# Charge at the Rim, Grease in the Middle: A Minibinder on an M15A Peptidase Domain

The target is a peptidase M15A C-terminal domain-containing protein from Photobacterium. The binder is a minibinder of 67 residues. Its site on the target poses a mixed problem: a greasy, proline-rich loop lies beside a strongly basic surface, with a few acidic groups between them. A binder must cover the first without wasting charge and answer the second without burying the wrong one. No design here was made or assayed; the structures and the binding effects are all computed.

Target sequence: MDTQHQLINWYRHRHPEWQLIKNNTPETEDSLMWLNQLEDKILTPLANEFGNIVITYGFTSHELIRKVLKESPAHIAPELDQHSAHEVNTKGTRICKRDGAACDIYIDSFENQMQVIARYIIENLEFDRLYFYGSSRPLHISVGPEQNHFVQVMATRADGKRHPCKRGVDKDALKLIEISE

Starting binder sequence: MTALEQVLQAIEKMGDEDSEEMKQALEEADDEGEFEGAEDEEERKLWMIAFLFRMFGVDNLQEYINQ

Co-folded model of the target and the binder:
Amino acid sequence: MDTQHQLINWYRHRHPEWQLIKNNTPETEDSLMWLNQLEDKILTPLANEFGNIVITYGFTSHELIRKVLKESPAHIAPELDQHSAHEVNTKGTRICKRDGAACDIYIDSFENQMQVIARYIIENLEFDRLYFYGSSRPLHISVGPEQNHFVQVMATRADGKRHPCKRGVDKDALKLIEISE
Amino acid sequence: MTALEQVLQAIEKMGDEDSEEMKQALEEADDEGEFEGAEDEEERKLWMIAFLFRMFGVDNLQEYINQ
């Protein structure tokens, strides 16, 4: 499936009942520009290398994020960080303080090997933030003007709760990915 | 009570082993304007709950907010 289409329509399969007054389209030129950067710097290279990408969480307009917060709290986790980066509320205030764009993805043929995808991104691509949730979970990836190469690994405790436990940049991030398996 | 105060109180009631780290992260995020995009105090509270779920995996915080 076309990644540009998925970036906008990611929510419709899981939530066909959500009716937005405005479609989930970028309201600002900066949102559109950074979504294009996300496509060019991350999604296209990954598709060329690994094949079909599934976007589980993508672009979130102001209207959509409010719907998510009200209707589906169990699915809130990734939606605040750069998914709405340049979108504004009704007062014109930015929803997110960080510039850029983000999505959460997995790749069909690597469903239980997401550490391979994460390692490739860290070693080969320009990115701002990567949140790794384990080999069997989608990962969060963003681009932005700073391109920090920031990586955070989320651990699952014995009680099943996830915790941010380790952070790293560049080479240290590769080590974090290897031990999180 | 403000959204920040309500959420800080809920973190304390929950008593998780990461409670101090959660409170510090929440206060730092609030000081940096992370939640200024909320339309009102009720939405700000939802943003803070979502923030803590994202950062710490906490999915039961609302149980400790008595509304």

On the target, Pro73, Ala74, Ile76, Ala77, Pro78 and Leu80 form the greasy stretch, with Leu69 on a neighboring helix. Arg66, Lys91, Arg94, Lys97 and Arg162 supply positive charge, while Glu79 and Asp81 are negative. The binder meets this surface mostly with its third helix and the loop before it. The starting design is the first parent.

## Glu39Ala + Met55Ile

Glu39, in the binder's loop, hydrogen-bonded to the target's His62 and Thr90 and lay against Arg66 and Asn89; its backbone also bonded to Lys91. Met55, on the third helix, made only light contact around the target's Met154 and His163. Together, the mutations were predicted to impair binding severely, so the parent stayed. Neither new side chain could be placed reliably. Alanine has no polar side-chain group to replace glutamate's hydrogen bonds, a likely part of the loss; the share due to Met55Ile is unknown.

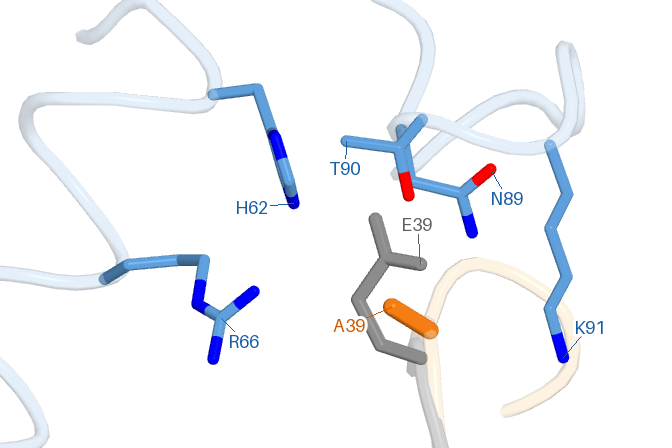
Glu39Ala beside the target's His62, Arg66, Asn89, Thr90 and Lys91, with the old side chain in gray, the new one in orange and the target in blue. Each close-up shows one of several predicted models, with close polar atoms joined by dashes; the text goes by what most predictions agree on, which may be fewer bonds.

## Glu39Arg + Arg54Pro

This variant changed the same loop glutamate, with its bonds to the target's His62 and Thr90, and also Arg54, a third-helix residue resting on the target's Ala77. It ranked far lower than the parent, which was kept. The new contacts were not resolved with confidence. Arginine at 39 would set positive charge near the target's Arg66, and proline tends to disrupt a helix; either could have contributed.

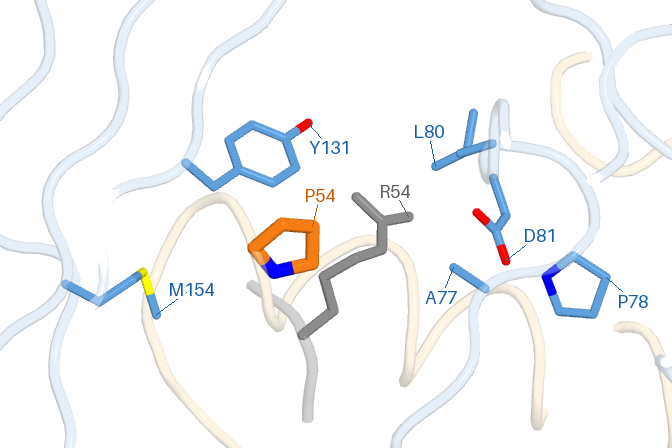
Arg54Pro near the target's Ala77, Pro78, Leu80, Asp81, Tyr131 and Met154.

## Glu36Leu + Gly37Asn

In the binder's loop, Glu36 formed a salt bridge with the target's Lys97, and the backbone of Gly37 hydrogen-bonded to Asn89. The double mutation was computed to be unfavorable, by a plain margin rather than a drastic one, and was dropped. No dependable placement emerged for either new residue. Leucine cannot form the salt bridge to Lys97, which may account for some of the drop.

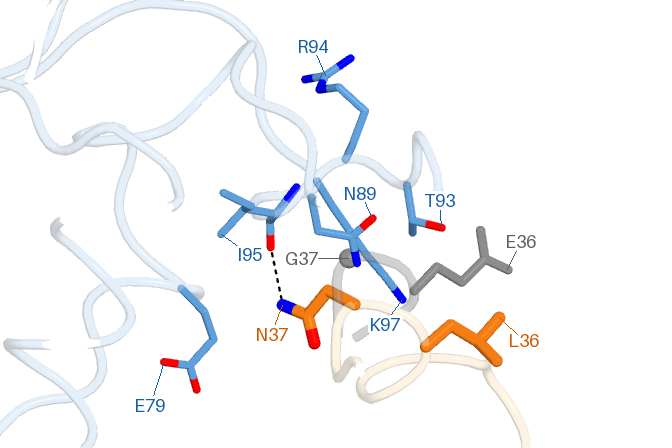
Glu36Leu and Gly37Asn near the target's Glu79, Asn89, Thr93, Arg94, Ile95 and Lys97.

## Glu39Tyr + Phe56Trp

Here tyrosine replaced the loop glutamate that bonded to the target's His62 and Thr90, while tryptophan replaced Phe56, a third-helix residue in contact with the target's Pro164. Computed binding went down plainly, and the parent was retained. The model gave no trustworthy position for either aromatic ring. Tyrosine has a hydroxyl group but not glutamate's negative charge, a plausible handicap beside the target's Arg66.

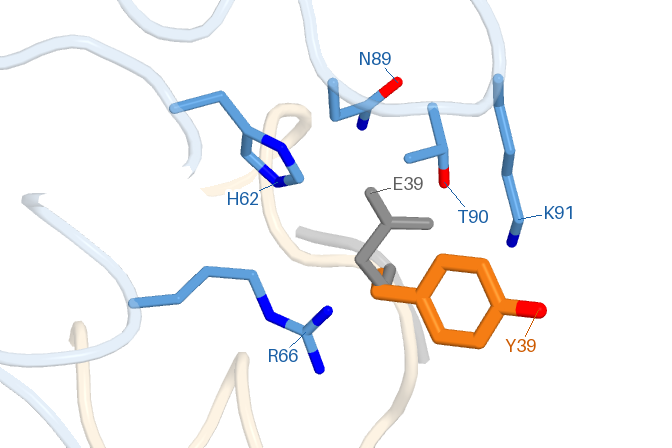
Glu39Tyr near the target's His62, Arg66, Asn89, Thr90 and Lys91.

## Glu43Tyr + Arg54Phe

Glu43, at the start of the binder's third helix, held the target's Arg66 in a salt bridge. Farther along that helix, Arg54 sat against Ala77. With both replaced by aromatic residues, the variant ranked far worse and was set aside. The contacts of the new rings remained uncertain. Losing the charge partner of Arg66 probably mattered, though the effect of Arg54Phe cannot be separated from it.

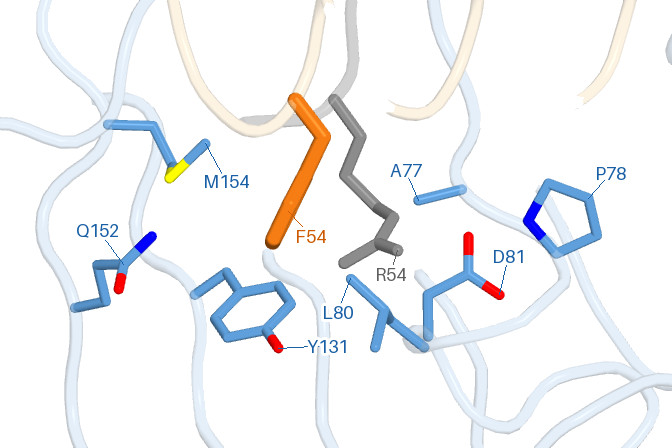
Arg54Phe near the target's Ala77, Pro78, Leu80, Asp81, Tyr131, Gln152 and Met154.

## Glu34Ala + Gly57Arg

The binder's Glu34 made a salt bridge with the target's Arg98, and Gly57, in the loop after the third helix, only grazed Arg162. This pair was predicted to improve binding by a large margin, and both mutations were carried into a new parent. Ala34 now sat lightly by Glu79 and Lys97, while Arg57 lay along Met154 and Arg162. Elsewhere, the binder's Glu32 gained a salt bridge with Lys97, Trp47 exchanged Leu80 for Pro78, and Ile49 reached Pro73; Glu39 lost its backbone bond to Lys91. Arginine's long side chain offers contact that glycine cannot, a possible source of the gain.

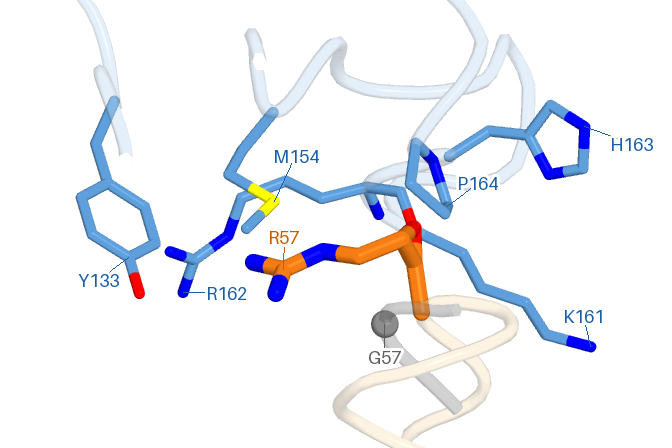
Gly57Arg near the target's Tyr133, Met154, Lys161, Arg162, His163 and Pro164.

## Ala34Pro + Glu39Arg

From the new parent, proline replaced Ala34, which touched the target's Glu79 and Lys97 only lightly, and arginine replaced Glu39, still bonded to His62 and Thr90. The variant was computed to be strongly unfavorable, leaving the parent unchanged. Neither new residue had a well-defined position. Exchanging a negative for a positive charge near the target's Arg66 is a reasonable explanation, but Ala34Pro was not tested apart from it.

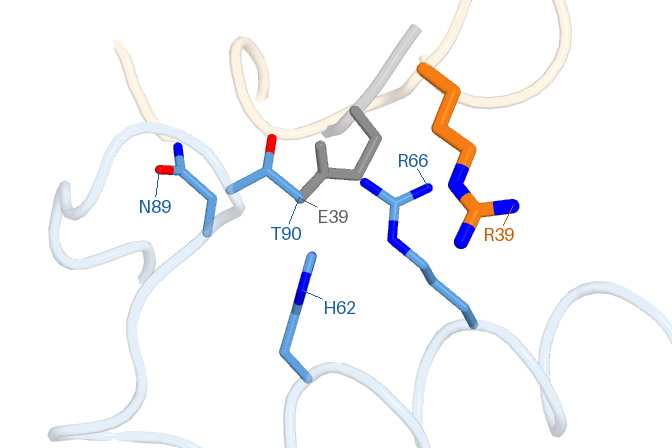
Glu39Arg near the target's His62, Arg66, Asn89 and Thr90.

## Gly37Pro + Arg54Glu

Gly37's backbone bonded to the target's Asn89. Arg54 had become a busier residue in this parent, with a salt bridge to Asp81, a hydrogen bond to Tyr133 and contact with Ala77, Leu80 and Tyr131. Changing both sent computed binding down sharply, and the variant was rejected. Pro37 kept the backbone bond and touched Ile95, but Glu54 ended up close to the target's Glu79. Repulsion between these like charges, with the bridge to Asp81 gone, likely hurt.

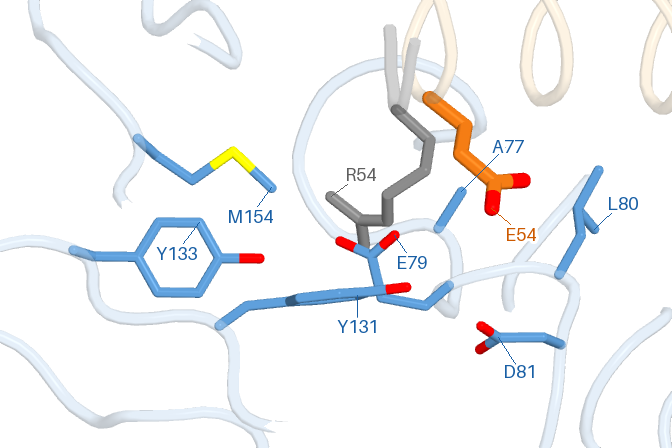
Arg54Glu near the target's Ala77, Glu79, Leu80, Asp81, Tyr131, Tyr133 and Met154.

## Glu39Tyr + Glu43Asp

Both mutations fell on the acidic pair facing the target's basic edge: Glu39, bonded to His62 and Thr90, and Glu43, bridged to Arg66. The variant ranked much lower, and the parent remained in place. No secure contacts were seen for Tyr39 or Asp43. Aspartate keeps the charge on a shorter side chain, so reach as well as charge may count here, but the pair does not show which mutation cost more.

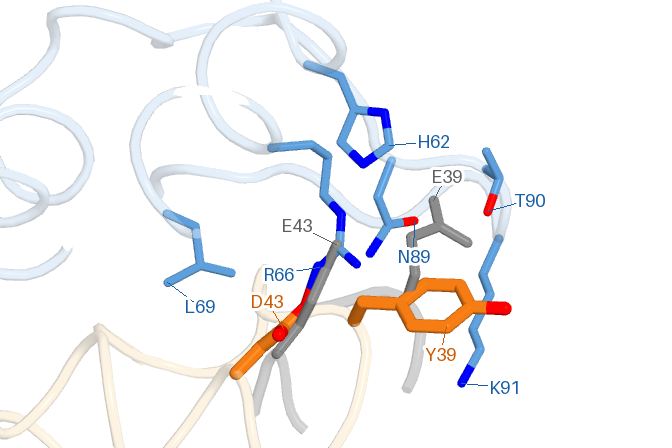
Glu39Tyr and Glu43Asp near the target's His62, Arg66, Leu69, Asn89, Thr90 and Lys91.

## Leu46Met + Asp59Glu

Leu46, on the binder's third helix, covered the target's Leu69; Asp59 had no steady target contact. Modest as these mutations look, they were predicted to impair binding greatly, and neither was kept. Met46 still met Leu69 and added Lys70, while Glu59 remained clear of the target. Nearby, Ile49, Ala50 and Arg54 each lost a contact with the greasy loop. Those losses may contribute, but the contacts do not fully explain so large a drop.

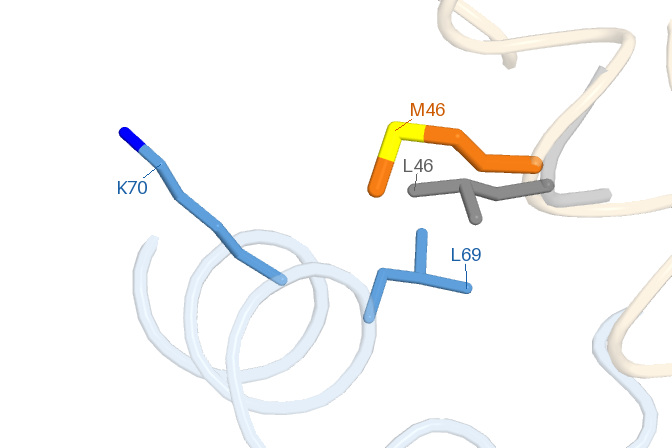
Leu46Met near the target's Leu69 and Lys70.

## Glu39Gln + Asp59Ala

Glutamine is glutamate's closest neutral relative, and it replaced the residue bonded to the target's His62 and Thr90. Asp59, again, touched nothing steadily. The variant ranked far worse, so the parent was preserved. Gln39 retained the hydrogen bonds to His62 and Thr90, yet the whole binder shifted, and its Glu32 lost the salt bridge to Lys97. Hydrogen bonding alone therefore seems insufficient at 39; the missing negative charge is a likely factor, with Asp59Ala unresolved.

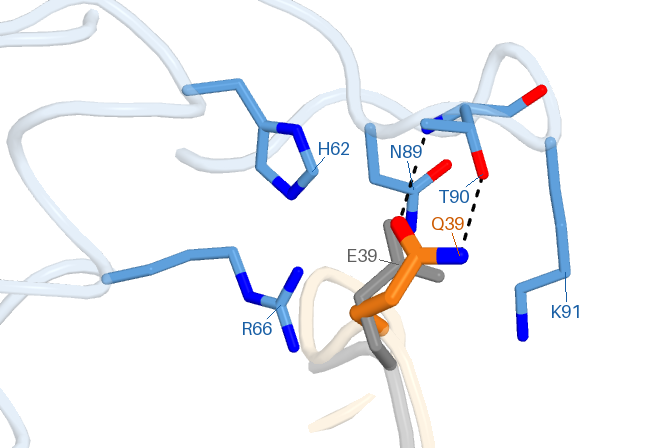
Glu39Gln near the target's His62, Arg66, Asn89, Thr90 and Lys91.

## Met14Gln + Asn60Asp

Neither Met14, on the binder's first helix, nor Asn60, in a loop, had a steady contact with the target. Computed binding nevertheless fell by a large margin, and the mutations were discarded. The new residues also stayed off the target; the only recorded change was that the binder's Gln62 lost its contact with Pro73. The contacts do not explain the size of this result.

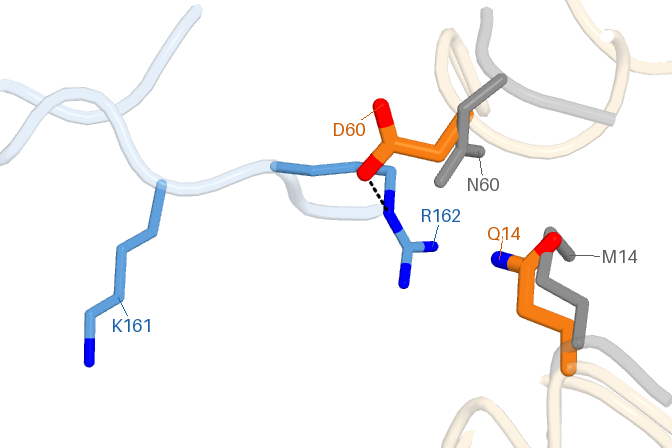
Met14Gln and Asn60Asp, with the target's Lys161 and Arg162.

## Trp47Met + Phe51Trp

Trp47, on the binder's third helix, spread over the target's Leu69, Pro78, Glu79 and Ile95, and Phe51 met Glu79 and Leu80. This exchange was computed to be highly unfavorable, and the parent was kept. Met47 made only slight contact with the residues tryptophan had covered, whereas Trp51 held the same partners as Phe51. Methionine's smaller, nonaromatic side chain probably covers this patch less well.

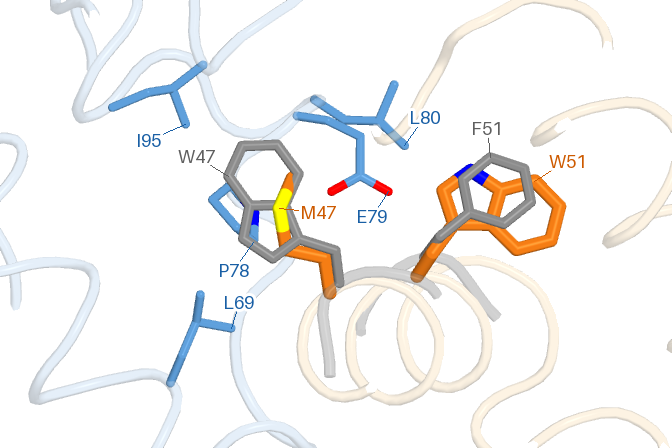
Trp47Met and Phe51Trp near the target's Leu69, Pro78, Glu79, Leu80 and Ile95.

## Ala50Glu + Arg57Asp

Ala50 nestled on the third helix against the target's Pro73 and Ala77, while Arg57 lay along Met154 and Arg162. The variant ranked far below the parent and was not adopted. This happened despite new polar contacts: Glu50 hydrogen-bonded to the backbone of His75, and Asp57 formed a salt bridge with Arg162. A charged side chain in the greasy stretch is a probable cost, and contacts from Ile49, Arg54 and Gln62 to that loop were lost too.

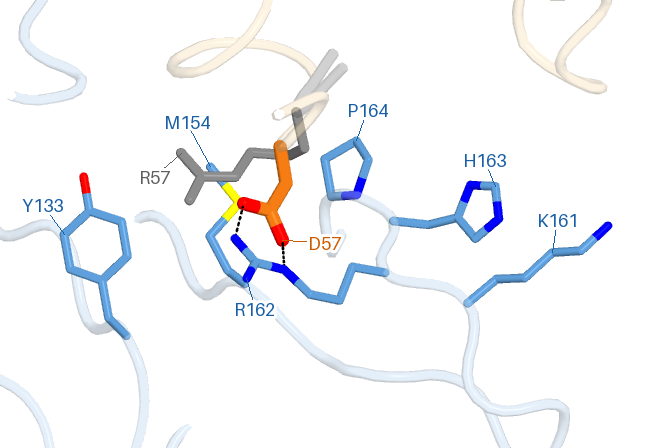
Arg57Asp near the target's Tyr133, Met154, Lys161, Arg162, His163 and Pro164.

## Glu36Val + Phe53Tyr

In this parent, Glu36 no longer bridged to Lys97 and only brushed the target's Asn89 and Thr93. Phe53, on the third helix, rested on Ala74. The pair was computed to be favorable, a plain gain, and both mutations entered the parent. Val36 kept the same light contacts, while Tyr53 touched Pro73 as well as Ala74, even as Glu32 lost its bridge to Lys97. The tyrosine's added contact with proline may have helped; the valine's share is unknown.

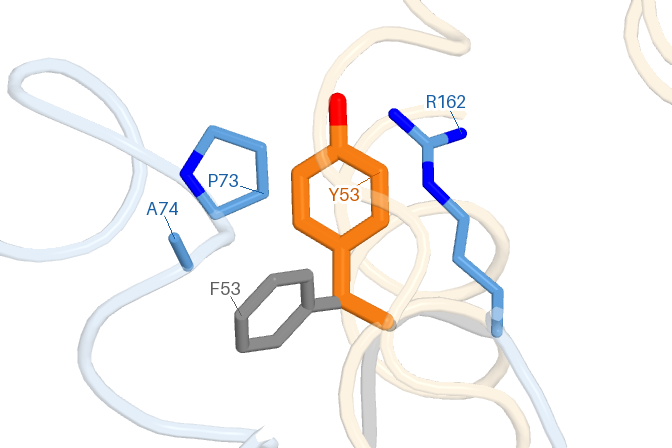
Phe53Tyr near the target's Pro73, Ala74 and Arg162.

## Val36Ala + Glu39Ala

Val36 lightly touched the target's Asn89 and Thr93, and Glu39 still bonded to His62 and Thr90. With alanine at both positions, predicted binding dropped steeply, and the parent stood. Ala36 kept the light contacts. Ala39 touched Asn89 and regained a backbone bond to Lys91, but had no side-chain hydrogen bonds to offer, a probable weakness even though the binder's Glu43 now bonded to His62.

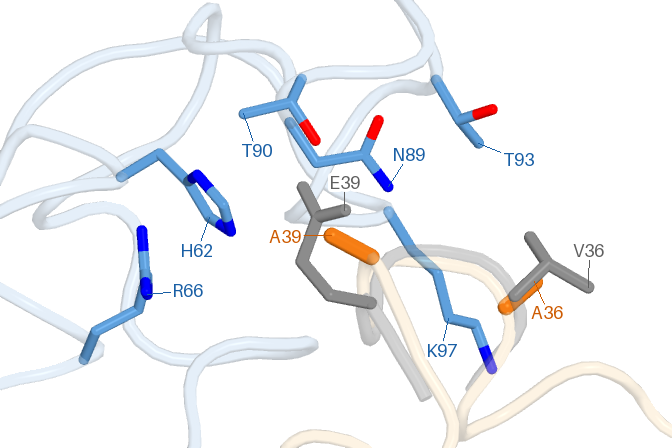
Val36Ala and Glu39Ala near the target's His62, Arg66, Asn89, Thr90, Thr93 and Lys97.

## The resulting design

The best-ranked design carries Glu34Ala, Glu36Val, Phe53Tyr and Gly57Arg, and is predicted to bind far better than the starting one.

Final binder sequence: MTALEQVLQAIEKMGDEDSEEMKQALEEADDEGAFVGAEDEEERKLWMIAFLYRMFRVDNLQEYINQ

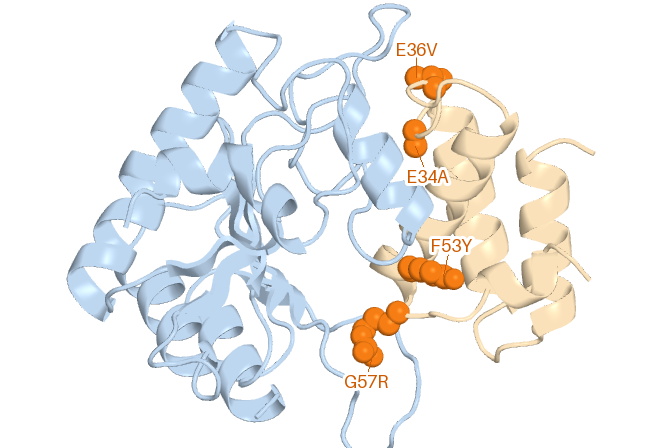
The whole final complex, with the target in pale blue, the binder in pale orange and the side chains that differ from the start as orange spheres.

## What this target wants from a binder

The predictions favor glutamate at binder positions 39 and 43, facing the target's His62, Arg66 and Thr90. Alanine, arginine, tyrosine and glutamine at 39, and tyrosine and aspartate at 43, all ranked lower, though always alongside another mutation.

Along the third helix, they favor a snug, greasy face: Leu46, Trp47, Ala50 and Phe51 against Leu69, the proline-rich loop and Ile95, with Tyr53 on Pro73 and Ala74. Glutamate at 50 and methionine at 47 are best avoided, subject to the same doubt about paired changes.

Position 54 appears to want arginine, near the target's Asp81 and Tyr133; proline, phenylalanine and glutamate there all accompanied large losses. Arginine at 57 belonged to a favorable pair, and aspartate to an unfavorable one. Gly37 is best left alone, since both variants that changed it ranked lower. Position 36 tolerated valine once its salt bridge was gone.

Finally, residues away from the interface are not free to change: the variant altering Met14 and Asn60 was predicted to lose much of its binding for reasons the contacts do not reveal.